Target, a nuclear transport factor 2 family protein from bacteria: MNHFIQLLEEELLSADVRQSREKMDQFLSADFFEFGSSGKTYDKKSVLENLRQLELKNSQIADFTIVVEEESLVICSYRLLLNSFPHSFRSSVWCNNNDEWQMRFHQASKID
Starting binder, a nanobody (VHH), numbered straight along the chain: EVQLVESGGGLVQAGGSLRLSCVASGISLSRLTLAWYRQPPGNERDWVATIINRDPKYADSVKGRFTVSRDNAKNTLYLQMNSLEPEDTATYYCWDRSRDIWGQGTLVTVSS

Co-folded model of the target and the binder:
């Protein structure tokens, strides 16, 4: 059994969503921003303009944890695996906006 | 206690239409990851459709004929079934993936 936020994170990692401007727009809040694993920052506009660069091969979520859960806010963390190898630690803030859960913030820290 | 209750099944002629409803209680629909499954007589349950936020997905056998939708204000998931064929005869279930909870099912019989 997986928490519904883990299922949303998995959907966002899918090629179907990551390569679709329309679907990505629906999953990200208007004020979304993130710190990428390379140390660069991205906002919603830059993510939507650069979808081809967001492809993640054979991604898997490990050690998914709910850090905070409130009625309209969830903070989660997990380890991202690419091709079954550890890639990064991730944290996300999800907000419920008008009965839709959207990602407000994401941070990746590369695993060495 | 989370419960799912399907309705709207019945007998319909080939080429006809039906709309199924799945009403959730005990939790907001926004916190569920719901899908439609069907079980033809004497067979296993087969996936039909899923919707996450506003992103629907369909089994190949129903694409273009079935439409899944949700109404969060009514806490209800819908399955609009058009151009029904005898092969669509089954008990239709809604399922919450995150909790592995099934409804009781609603029988659809499509006569030739």
């Amino acid at each position: 059994m997986n928490h519904f936020i883990q299922l949303l994170e998995e959907e966002l990692l899918s090629a179907d969503v990551r390569q679709s401007r329309e679907k990505m727009d629906q999953f990200l809040s208007a004020d979304f921003f993130e710190f990428g694993s390379s140390g660069k920052t991205y906002d919603k506009k830059s993510v939507l303009e650069n979808l081809r660069q967001l492809e993640l091969k054979n991604s898997q979520i490990a050690d998914f944890t709910i850090v905070v859960e409130e009625e309209s806010l969830v903070i989660c963390s997990y380890r991202l695996l690419l091709n079954s190898f550890p890639h990064s630690f991730r944290s996300s803030v999800w907000c419920n906006n008008n009965d839709e859960w959207q990602m407000r913030f994401h941070q990746a820290s590369k695993i060495d | 206690e989370v419960q799912l209750v399907e309705s709207g099944g019945g007998l319909v002629q080939a080429g006809g239409s039906l709309r199924l409803s799945c009403v959730a209680s005990g939790i907001s629909l926004s916190r569920l990851t719901l899908a439609w499954y069907r079980q033809p007589p004497g067979n296993e349950r087969d996936w039909v459709a899923t919707i996450i936020n506003r992103d629907p997905k369909y089994a190949d056998s129903v694409k273009g004929r079935f439409t899944v939708s949700r109404d969060n204000a009514k806490n209800t998931l819908y399955l609009q079934m058009n151009s029904l064929e005898p092969e669509d005869t089954a008990t239709y279930y809604c399922w919450d993936r995150s909790r592995d909870i099934w409804g009781q099912g609603t029988l659809v019989t499509v006569s030739s």

The site on the target combined greasy and acidic surface. Its helices offered Phe4, Leu7, Leu8 and Phe27 alongside Glu11 and Asp16, with Lys23 and Gln26 close by. Its strands added Glu69, Glu70, Glu100 and Trp101, and loops supplied Met1 and Asp99. In the starting binder, Arg31 in CDR1 formed a salt bridge with target Glu69, and its side chain hydrogen-bonded to the backbone of Glu70 and Glu71. In CDR2, Ile52 lay against Glu11 and Phe27, Arg54 paired with Glu100, and Lys57 paired with Glu11. CDR3 reached Met1 and Leu7.

Every structure and every verdict on binding below was computed from a modelled interface, not measured at the bench. Each mutant was compared with the reference, meaning the best design so far.

If R31S + R97K is tested, it should come out far behind the reference, which stayed as it was. Arg31 had held Glu69 and touched Phe4, while Arg97 in CDR3 had packed against Leu7 and paired with Glu10. The model could not place either new side chain reliably. Serine carries no charge, so the loss of the Glu69 salt bridge probably hurt, though the two mutations were not separated.

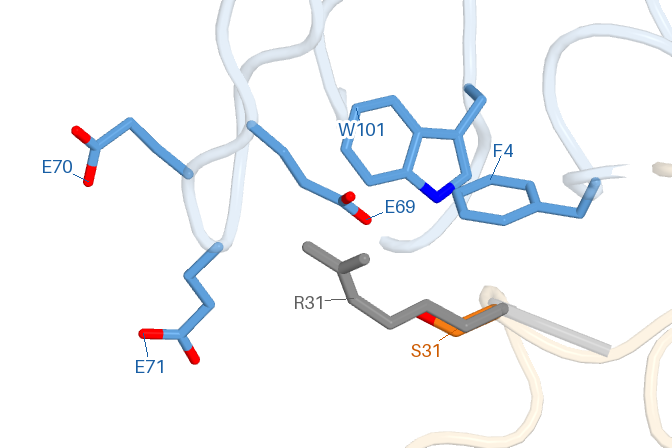
Close-up of R31S, with the old side chain in gray, the new one in orange, and target residues Phe4, Glu69, Glu70, Glu71 and Trp101 in blue. The close-ups each come from a single predicted structure, whose polar contacts are dashed; the description keeps to bonds found in a majority of the models.

Honestly, the R31N + K57R mutant looks like a step backward by prediction, and the reference was kept. Arg31 again gave up its charge, this time to a polar asparagine. At position 57 in CDR2, arginine replaced a lysine that had paired with target Glu11. Neither new side chain had a trustworthy position. Since K57R preserved the positive charge, R31N is the likelier culprit, but that is only an inference.

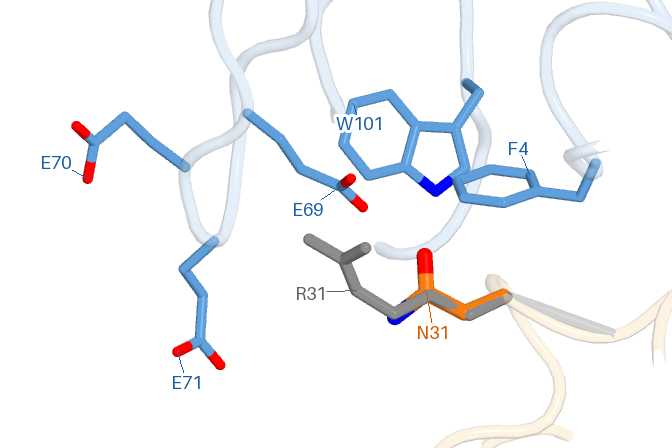
R31N laid onto the earlier design's pose, near target residues Phe4, Glu69, Glu70, Glu71 and Trp101.

Consider P56K + S98N, which is predicted to worsen binding; the reference did not change. Pro56 in CDR2 had no steady contact with the target, and neither did its lysine replacement. Ser98 in CDR3 had only grazed Met1, Asn2, Phe4 and Leu7, whereas Asn98 settled against Phe4. The binder's Asp55 also gained contact with Phe27. On paper the interface grew, so the contacts do not explain the result.

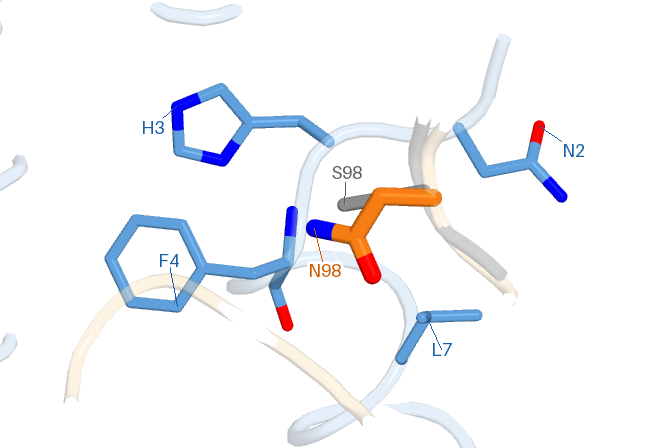
Close-up of S98N with target residues Asn2, His3, Phe4 and Leu7.

If I52H + S98W is tested, it should come out far behind the reference, which was retained. Ile52 had sat against target Glu11 and Phe27, and Ser98 had made only light contact around Phe4. Neither replacement could be positioned with confidence. Histidine is more polar than isoleucine, so it was perhaps a poorer partner for Phe27; the large tryptophan may have contributed too.

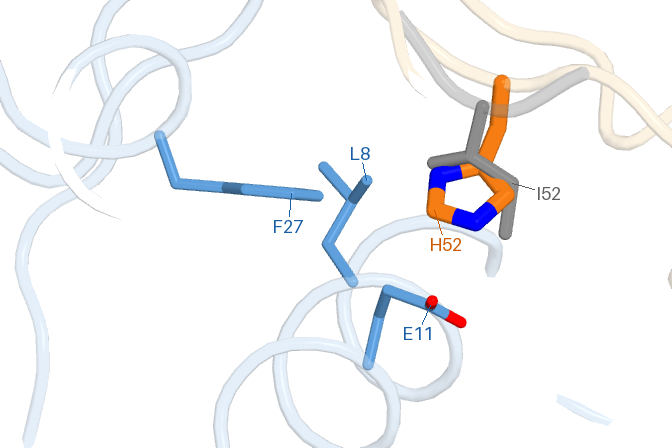
I52H laid onto the earlier design's pose, near target residues Leu8, Glu11 and Phe27.

Honestly, the R31M + S98F mutant looks like a step backward in the computed ranking, so nothing was carried forward. Methionine could still offer a greasy surface to target Phe4, but it had no charge for Glu69. Phenylalanine took the place of the small Ser98. Both new poses were unreliable. The missing charge at position 31 is a reasonable suspect, not a proven one.

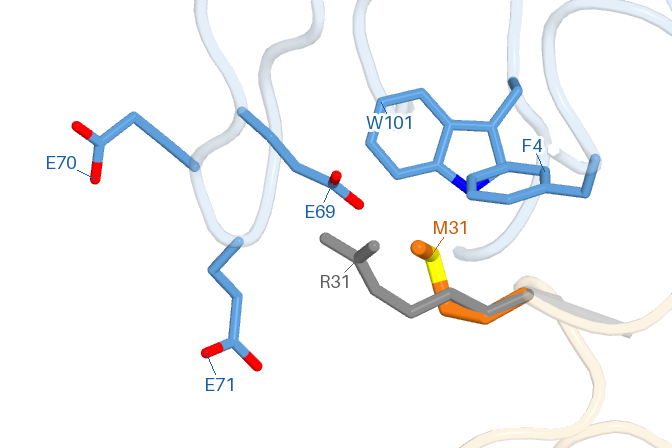
R31M laid onto the earlier design's pose, near target residues Phe4, Glu69, Glu70, Glu71 and Trp101.

Consider I52F + D100F, which is predicted to worsen binding by a wide margin; the reference stood. Ile52 had touched Glu11 and Phe27, while Asp100 in CDR3 had packed on Met1. The modelled positions of both phenylalanines were uncertain. Phenylalanine is greasy like isoleucine but bulkier, so a problem of fit at position 52 is plausible.

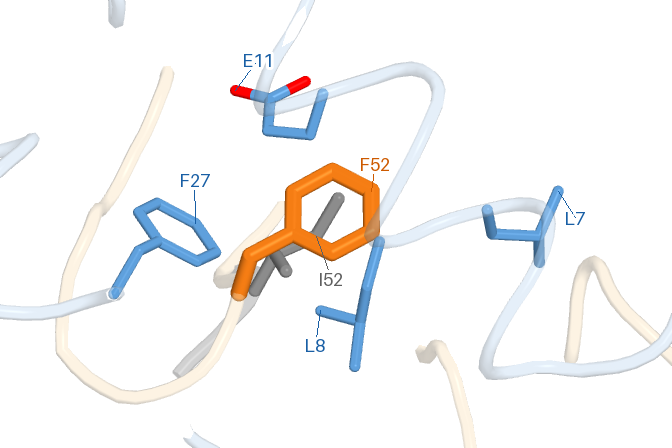
Close-up of I52F with target residues Leu7, Leu8, Glu11 and Phe27.

If L32M + P56I is tested, it should come out ahead of the reference, and both mutations were carried forward. Neither position, in CDR1 or CDR2, had a steady target contact before or after. Elsewhere the binder even lost some: Ser30 its hydrogen bond to Asn96, Arg54 its packing on Gln26, and Asn72 its hydrogen bond to the backbone of Asp99. The contacts therefore give no reason for the predicted gain.

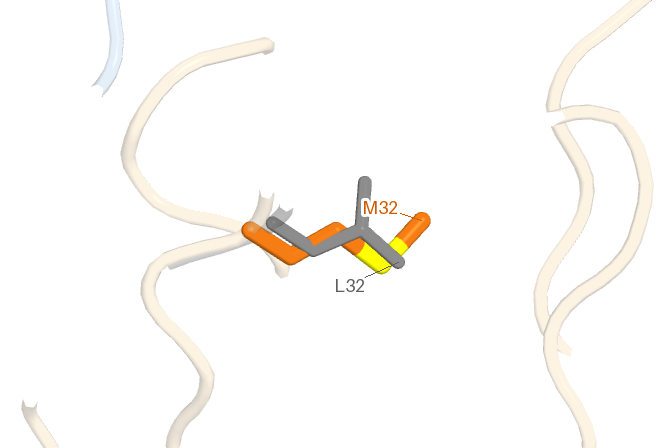
Close-up of L32M, where no target residue is near enough to be drawn.

Honestly, the N53I + R99K mutant looks like a large step backward by prediction, and the reference with Met32 and Ile56 remained. The side chain of Asn53 in CDR2 had hydrogen-bonded to the backbone of target Trp101. Arg99 in CDR3 had packed on Met1. Neither substitute gave a dependable pose. Isoleucine's side chain cannot hydrogen-bond, which may account for part of the loss.

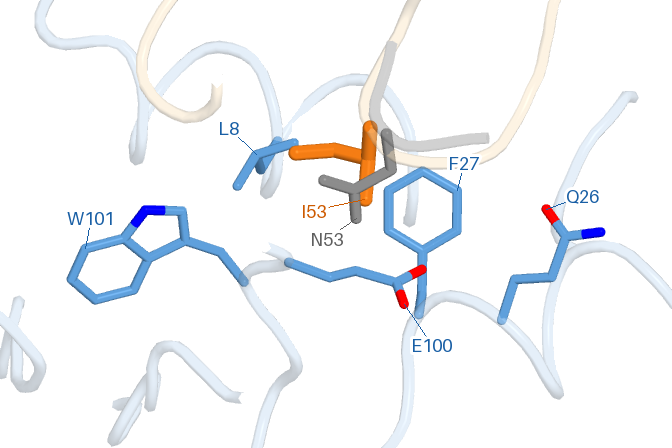
N53I laid onto the earlier design's pose, near target residues Leu8, Gln26, Phe27, Glu100 and Trp101.

Consider N53Q + D55S, which is predicted to improve binding; both mutations joined the reference. Gln53 kept the hydrogen bond to the backbone of Trp101 and added packing on Leu8, Glu100 and Trp101. Asp55 had paired with target Lys23 but sat close to Glu11 and Asp16, which carry the same charge. Ser55 gave up the lysine, hydrogen-bonded to Glu11 and touched Phe27. Arg54 regained Gln26, while Ile52 lost Phe27. Relief of the charge repulsion probably helped, but the longer Gln53 may have helped as well.

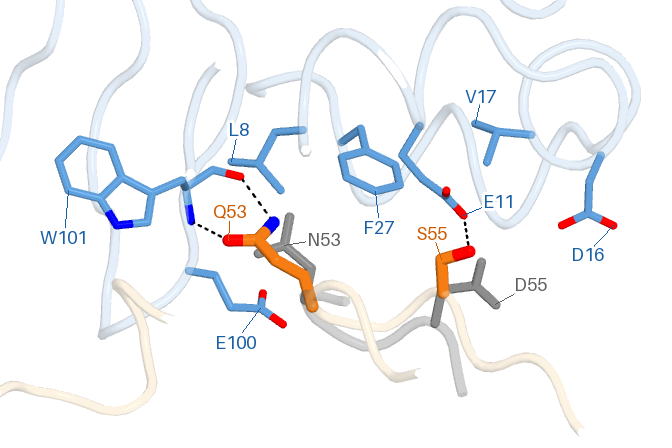
Close-up of N53Q and D55S with target residues Leu8, Glu11, Asp16, Val17, Phe27, Glu100 and Trp101.

If R31Y + R54K is tested, it should come out far behind the reference, which was unchanged. Lys54 kept its predecessor's contacts with target Gln26 and Glu100, including the salt bridge. Tyr31 still packed on Phe4 and Trp101 and hydrogen-bonded to the backbone of Glu71, but it lost the salt bridge with Glu69 and the bond to the backbone of Glu70. The loss of charge at position 31 fits the drop best.

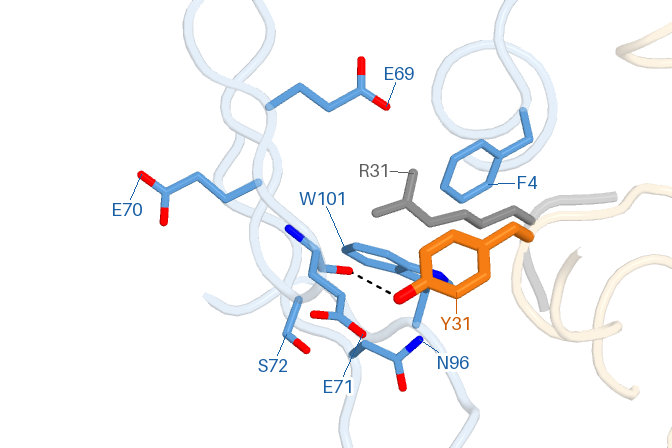
Close-up of R31Y with target residues Phe4, Glu69, Glu70, Glu71, Ser72, Asn96 and Trp101.

Honestly, the K57Y + R99V mutant looks like a large step backward in the prediction, so the reference held. Lys57 had paired with target Glu11 and packed on Asp16. Tyr57 kept a hydrogen bond to Glu11 but no salt bridge, and it left Asp16. Position 99 made only slight contact with Met1 either way. Nearby, Ser55 lost Glu11 and Gln53 lost Glu100. Removing a positive charge from an acidic patch likely cost binding.

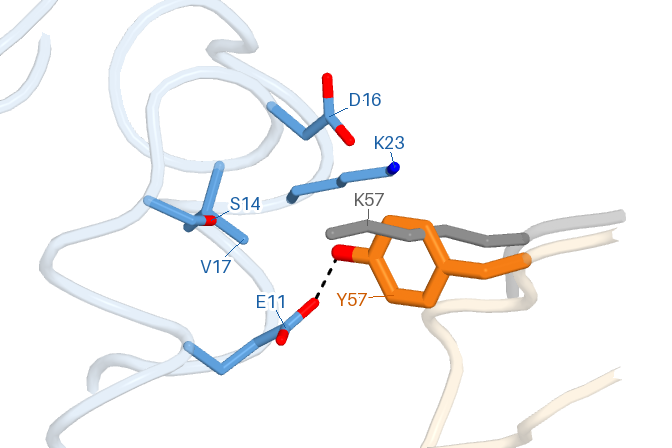
Close-up of K57Y with target residues Glu11, Ser14, Asp16, Val17 and Lys23.

Consider S30Y + K57N, which is predicted to worsen binding; neither mutation was kept. Tyr30 in CDR1 retained Ser30's contact with target Asp99 and its backbone hydrogen bond to Trp101, and it added packing on Asn96 and Trp101. Asn57, however, had no steady contact at all. Arg31 also lost Trp101, and Ser55 no longer packed on Glu11. Tyrosine's extra contacts apparently did not make up for the lost lysine charge.

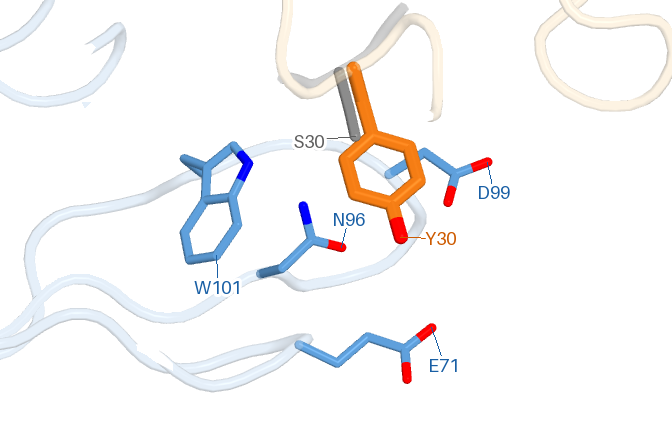
Close-up of S30Y with target residues Glu71, Asn96, Asp99 and Trp101.

If R54Y + S98D is tested, it should come out far behind the reference, which was left alone. Arg54 had packed on target Gln26 and Glu100 and paired with the latter; Ser98 had by then settled against Phe4. The model was unsure of both replacements. Tyrosine cannot supply the positive charge that faced Glu100, a likely part of the trouble.

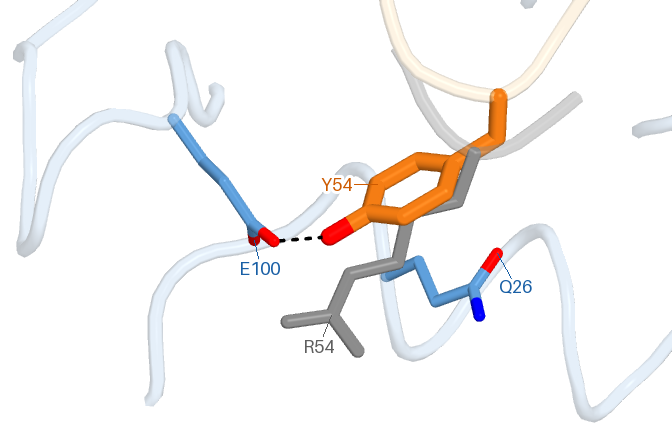
Close-up of R54Y with target residues Gln26 and Glu100.

Honestly, the Q53L + S55K mutant looks like a large step backward by prediction, and the reference survived. Gln53 had combined packing on Leu8, Glu100 and Trp101 with a hydrogen bond to the backbone of Trp101. Ser55 had bonded to Glu11. No reliable position emerged for either new residue. Leucine could pack but not hydrogen-bond, which may have mattered. Lysine at 55 brought a positive charge near acidic residues, yet that did not rescue the pair.

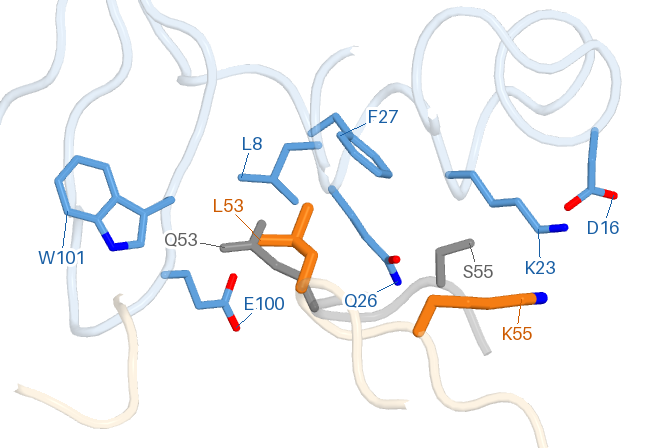
Close-up of Q53L and S55K with target residues Leu8, Asp16, Lys23, Gln26, Phe27, Glu100 and Trp101.

Consider R54F + S98T, which is predicted to worsen binding severely; the reference stayed. Phenylalanine replaced the arginine that had paired with target Glu100, and threonine replaced the serine resting on Phe4. Both poses were doubtful. As with tyrosine at 54, an aromatic ring offered no charge to Glu100, and that probably counted against it.

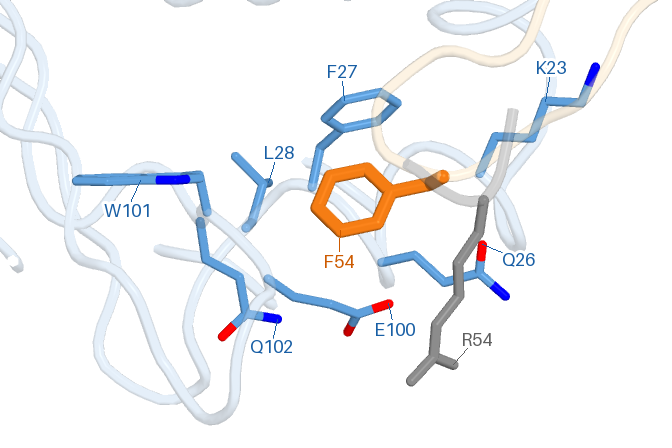
R54F laid onto the earlier design's pose, near target residues Lys23, Gln26, Phe27, Leu28, Glu100, Trp101 and Gln102.

If Q53Y + R54K is tested, it should come out far behind the reference, which was not replaced. Tyr53 took over from the glutamine that had touched Leu8, Glu100 and Trp101, and Lys54 from the arginine paired with Glu100. Neither could be placed with confidence. Lysine preserved the charge, so the bulky ring at 53 is one suspect, though the pair cannot be untangled.

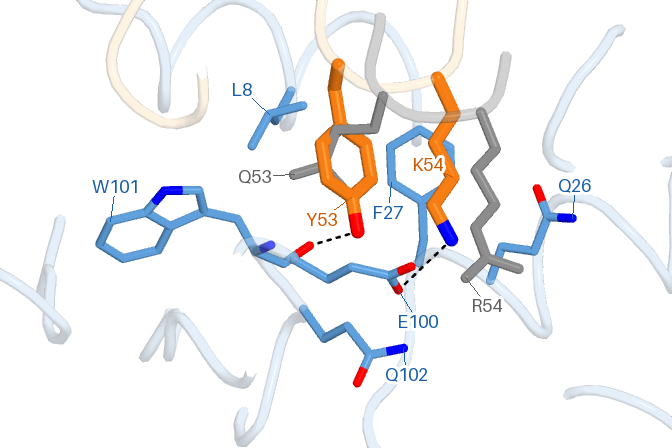
Close-up of Q53Y and R54K with target residues Leu8, Gln26, Phe27, Glu100, Trp101 and Gln102.

Honestly, the S30G + R97Y mutant looks like a large step backward in the computed ranking, and the reference was kept. Ser30 had packed on target Asp99 and used its backbone to hydrogen-bond to Trp101. Arg97 had packed on Leu7. The new arrangement was unclear at both positions. Glycine has no side chain to cover Asp99, but these modest contacts do not really explain so large a drop.

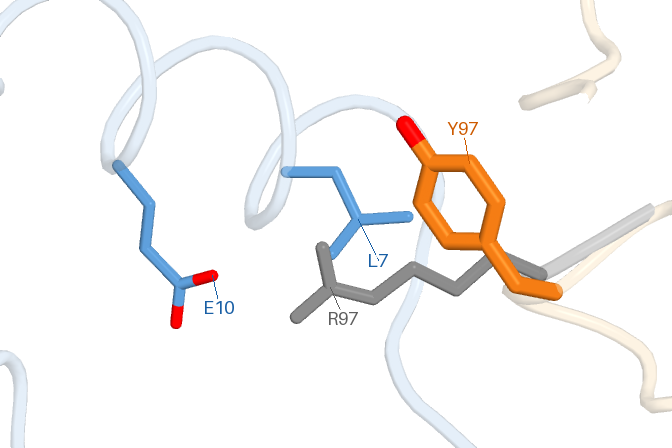
R97Y laid onto the earlier design's pose, near target residues Leu7 and Glu10.

Consider T33V + R97K, which is predicted to improve binding; both mutations were carried forward. Val33 in CDR1 and Lys97 in CDR3 each kept the packing on target Leu7 that their predecessors had made. Valine is greasier than threonine, which may suit a leucine neighbor better. Lys97 had appeared earlier beside R31S in a poor mutant; here it was at least tolerated.

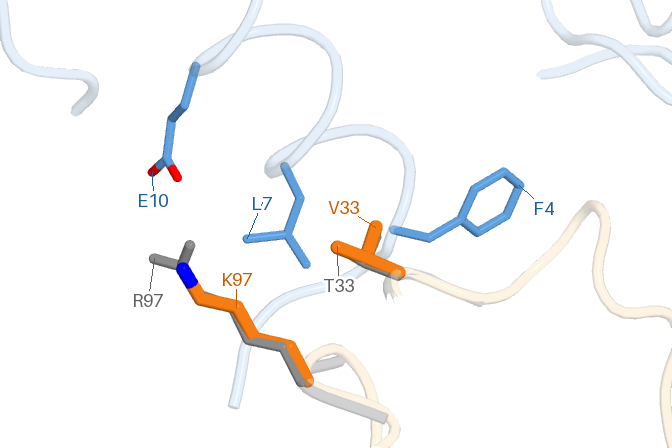
Close-up of T33V and R97K with target residues Phe4, Leu7 and Glu10.

That last reference was the overall best. It carried L32M, T33V, N53Q, D55S, P56I and R97K, and it was predicted to bind far better than the starting design: EVQLVESGGGLVQAGGSLRLSCVASGISLSRMVLAWYRQPPGNERDWVATIIQRSIKYADSVKGRFTVSRDNAKNTLYLQMNSLEPEDTATYYCWDKSRDIWGQGTLVTVSS

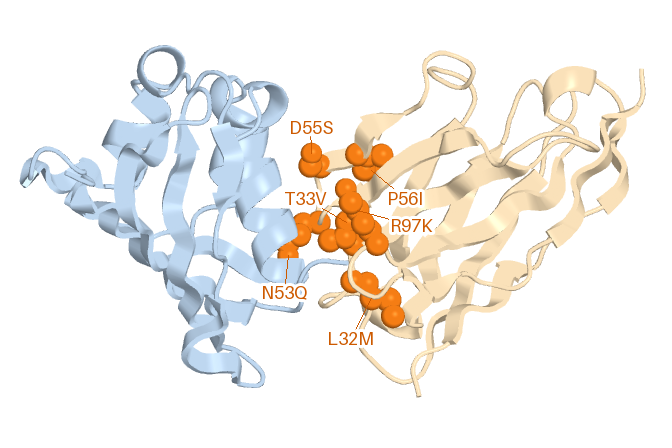
The whole final complex, with the target in pale blue, the binder in pale orange, and the side chains that differ from the start shown as orange spheres.

What did this target want from a binder? Above all, the predictions favor positive charge facing its acidic residues. Arg31 served Glu69, and serine, asparagine, methionine and tyrosine all fell short there. Arg54 served Glu100; tyrosine and phenylalanine did poorly, and even lysine, which kept the charge, appeared only in losing pairs. Lys57 served Glu11 and Asp16, and tyrosine and asparagine were poor stand-ins. Arginine at 57 was tried only beside R31N, so it remains an open question.

Between those charges, the predictions favor a side chain at 53 that can both pack and hydrogen-bond to the backbone of Trp101. Glutamine did so, while isoleucine, leucine and tyrosine came out behind. At 55, small, neutral serine looked better than aspartate beside Glu11 and Asp16, and lysine did not help. Ile52 was best left alone, since histidine and phenylalanine both accompanied large losses.

Near Leu7, valine at 33 and lysine at 97 were favored together. Ser98, close to Phe4, was best kept: asparagine, tryptophan, phenylalanine, aspartate and threonine all sat in losing pairs. Met32 and Ile56 came with a gain that no contact explains. Because every mutant changed two positions at once, each of these lessons is a lean, not a proof. The things to avoid are stripping positive charge from 31, 54 or 57, placing acid beside Glu11 and Asp16, and assuming that more contacts mean better binding.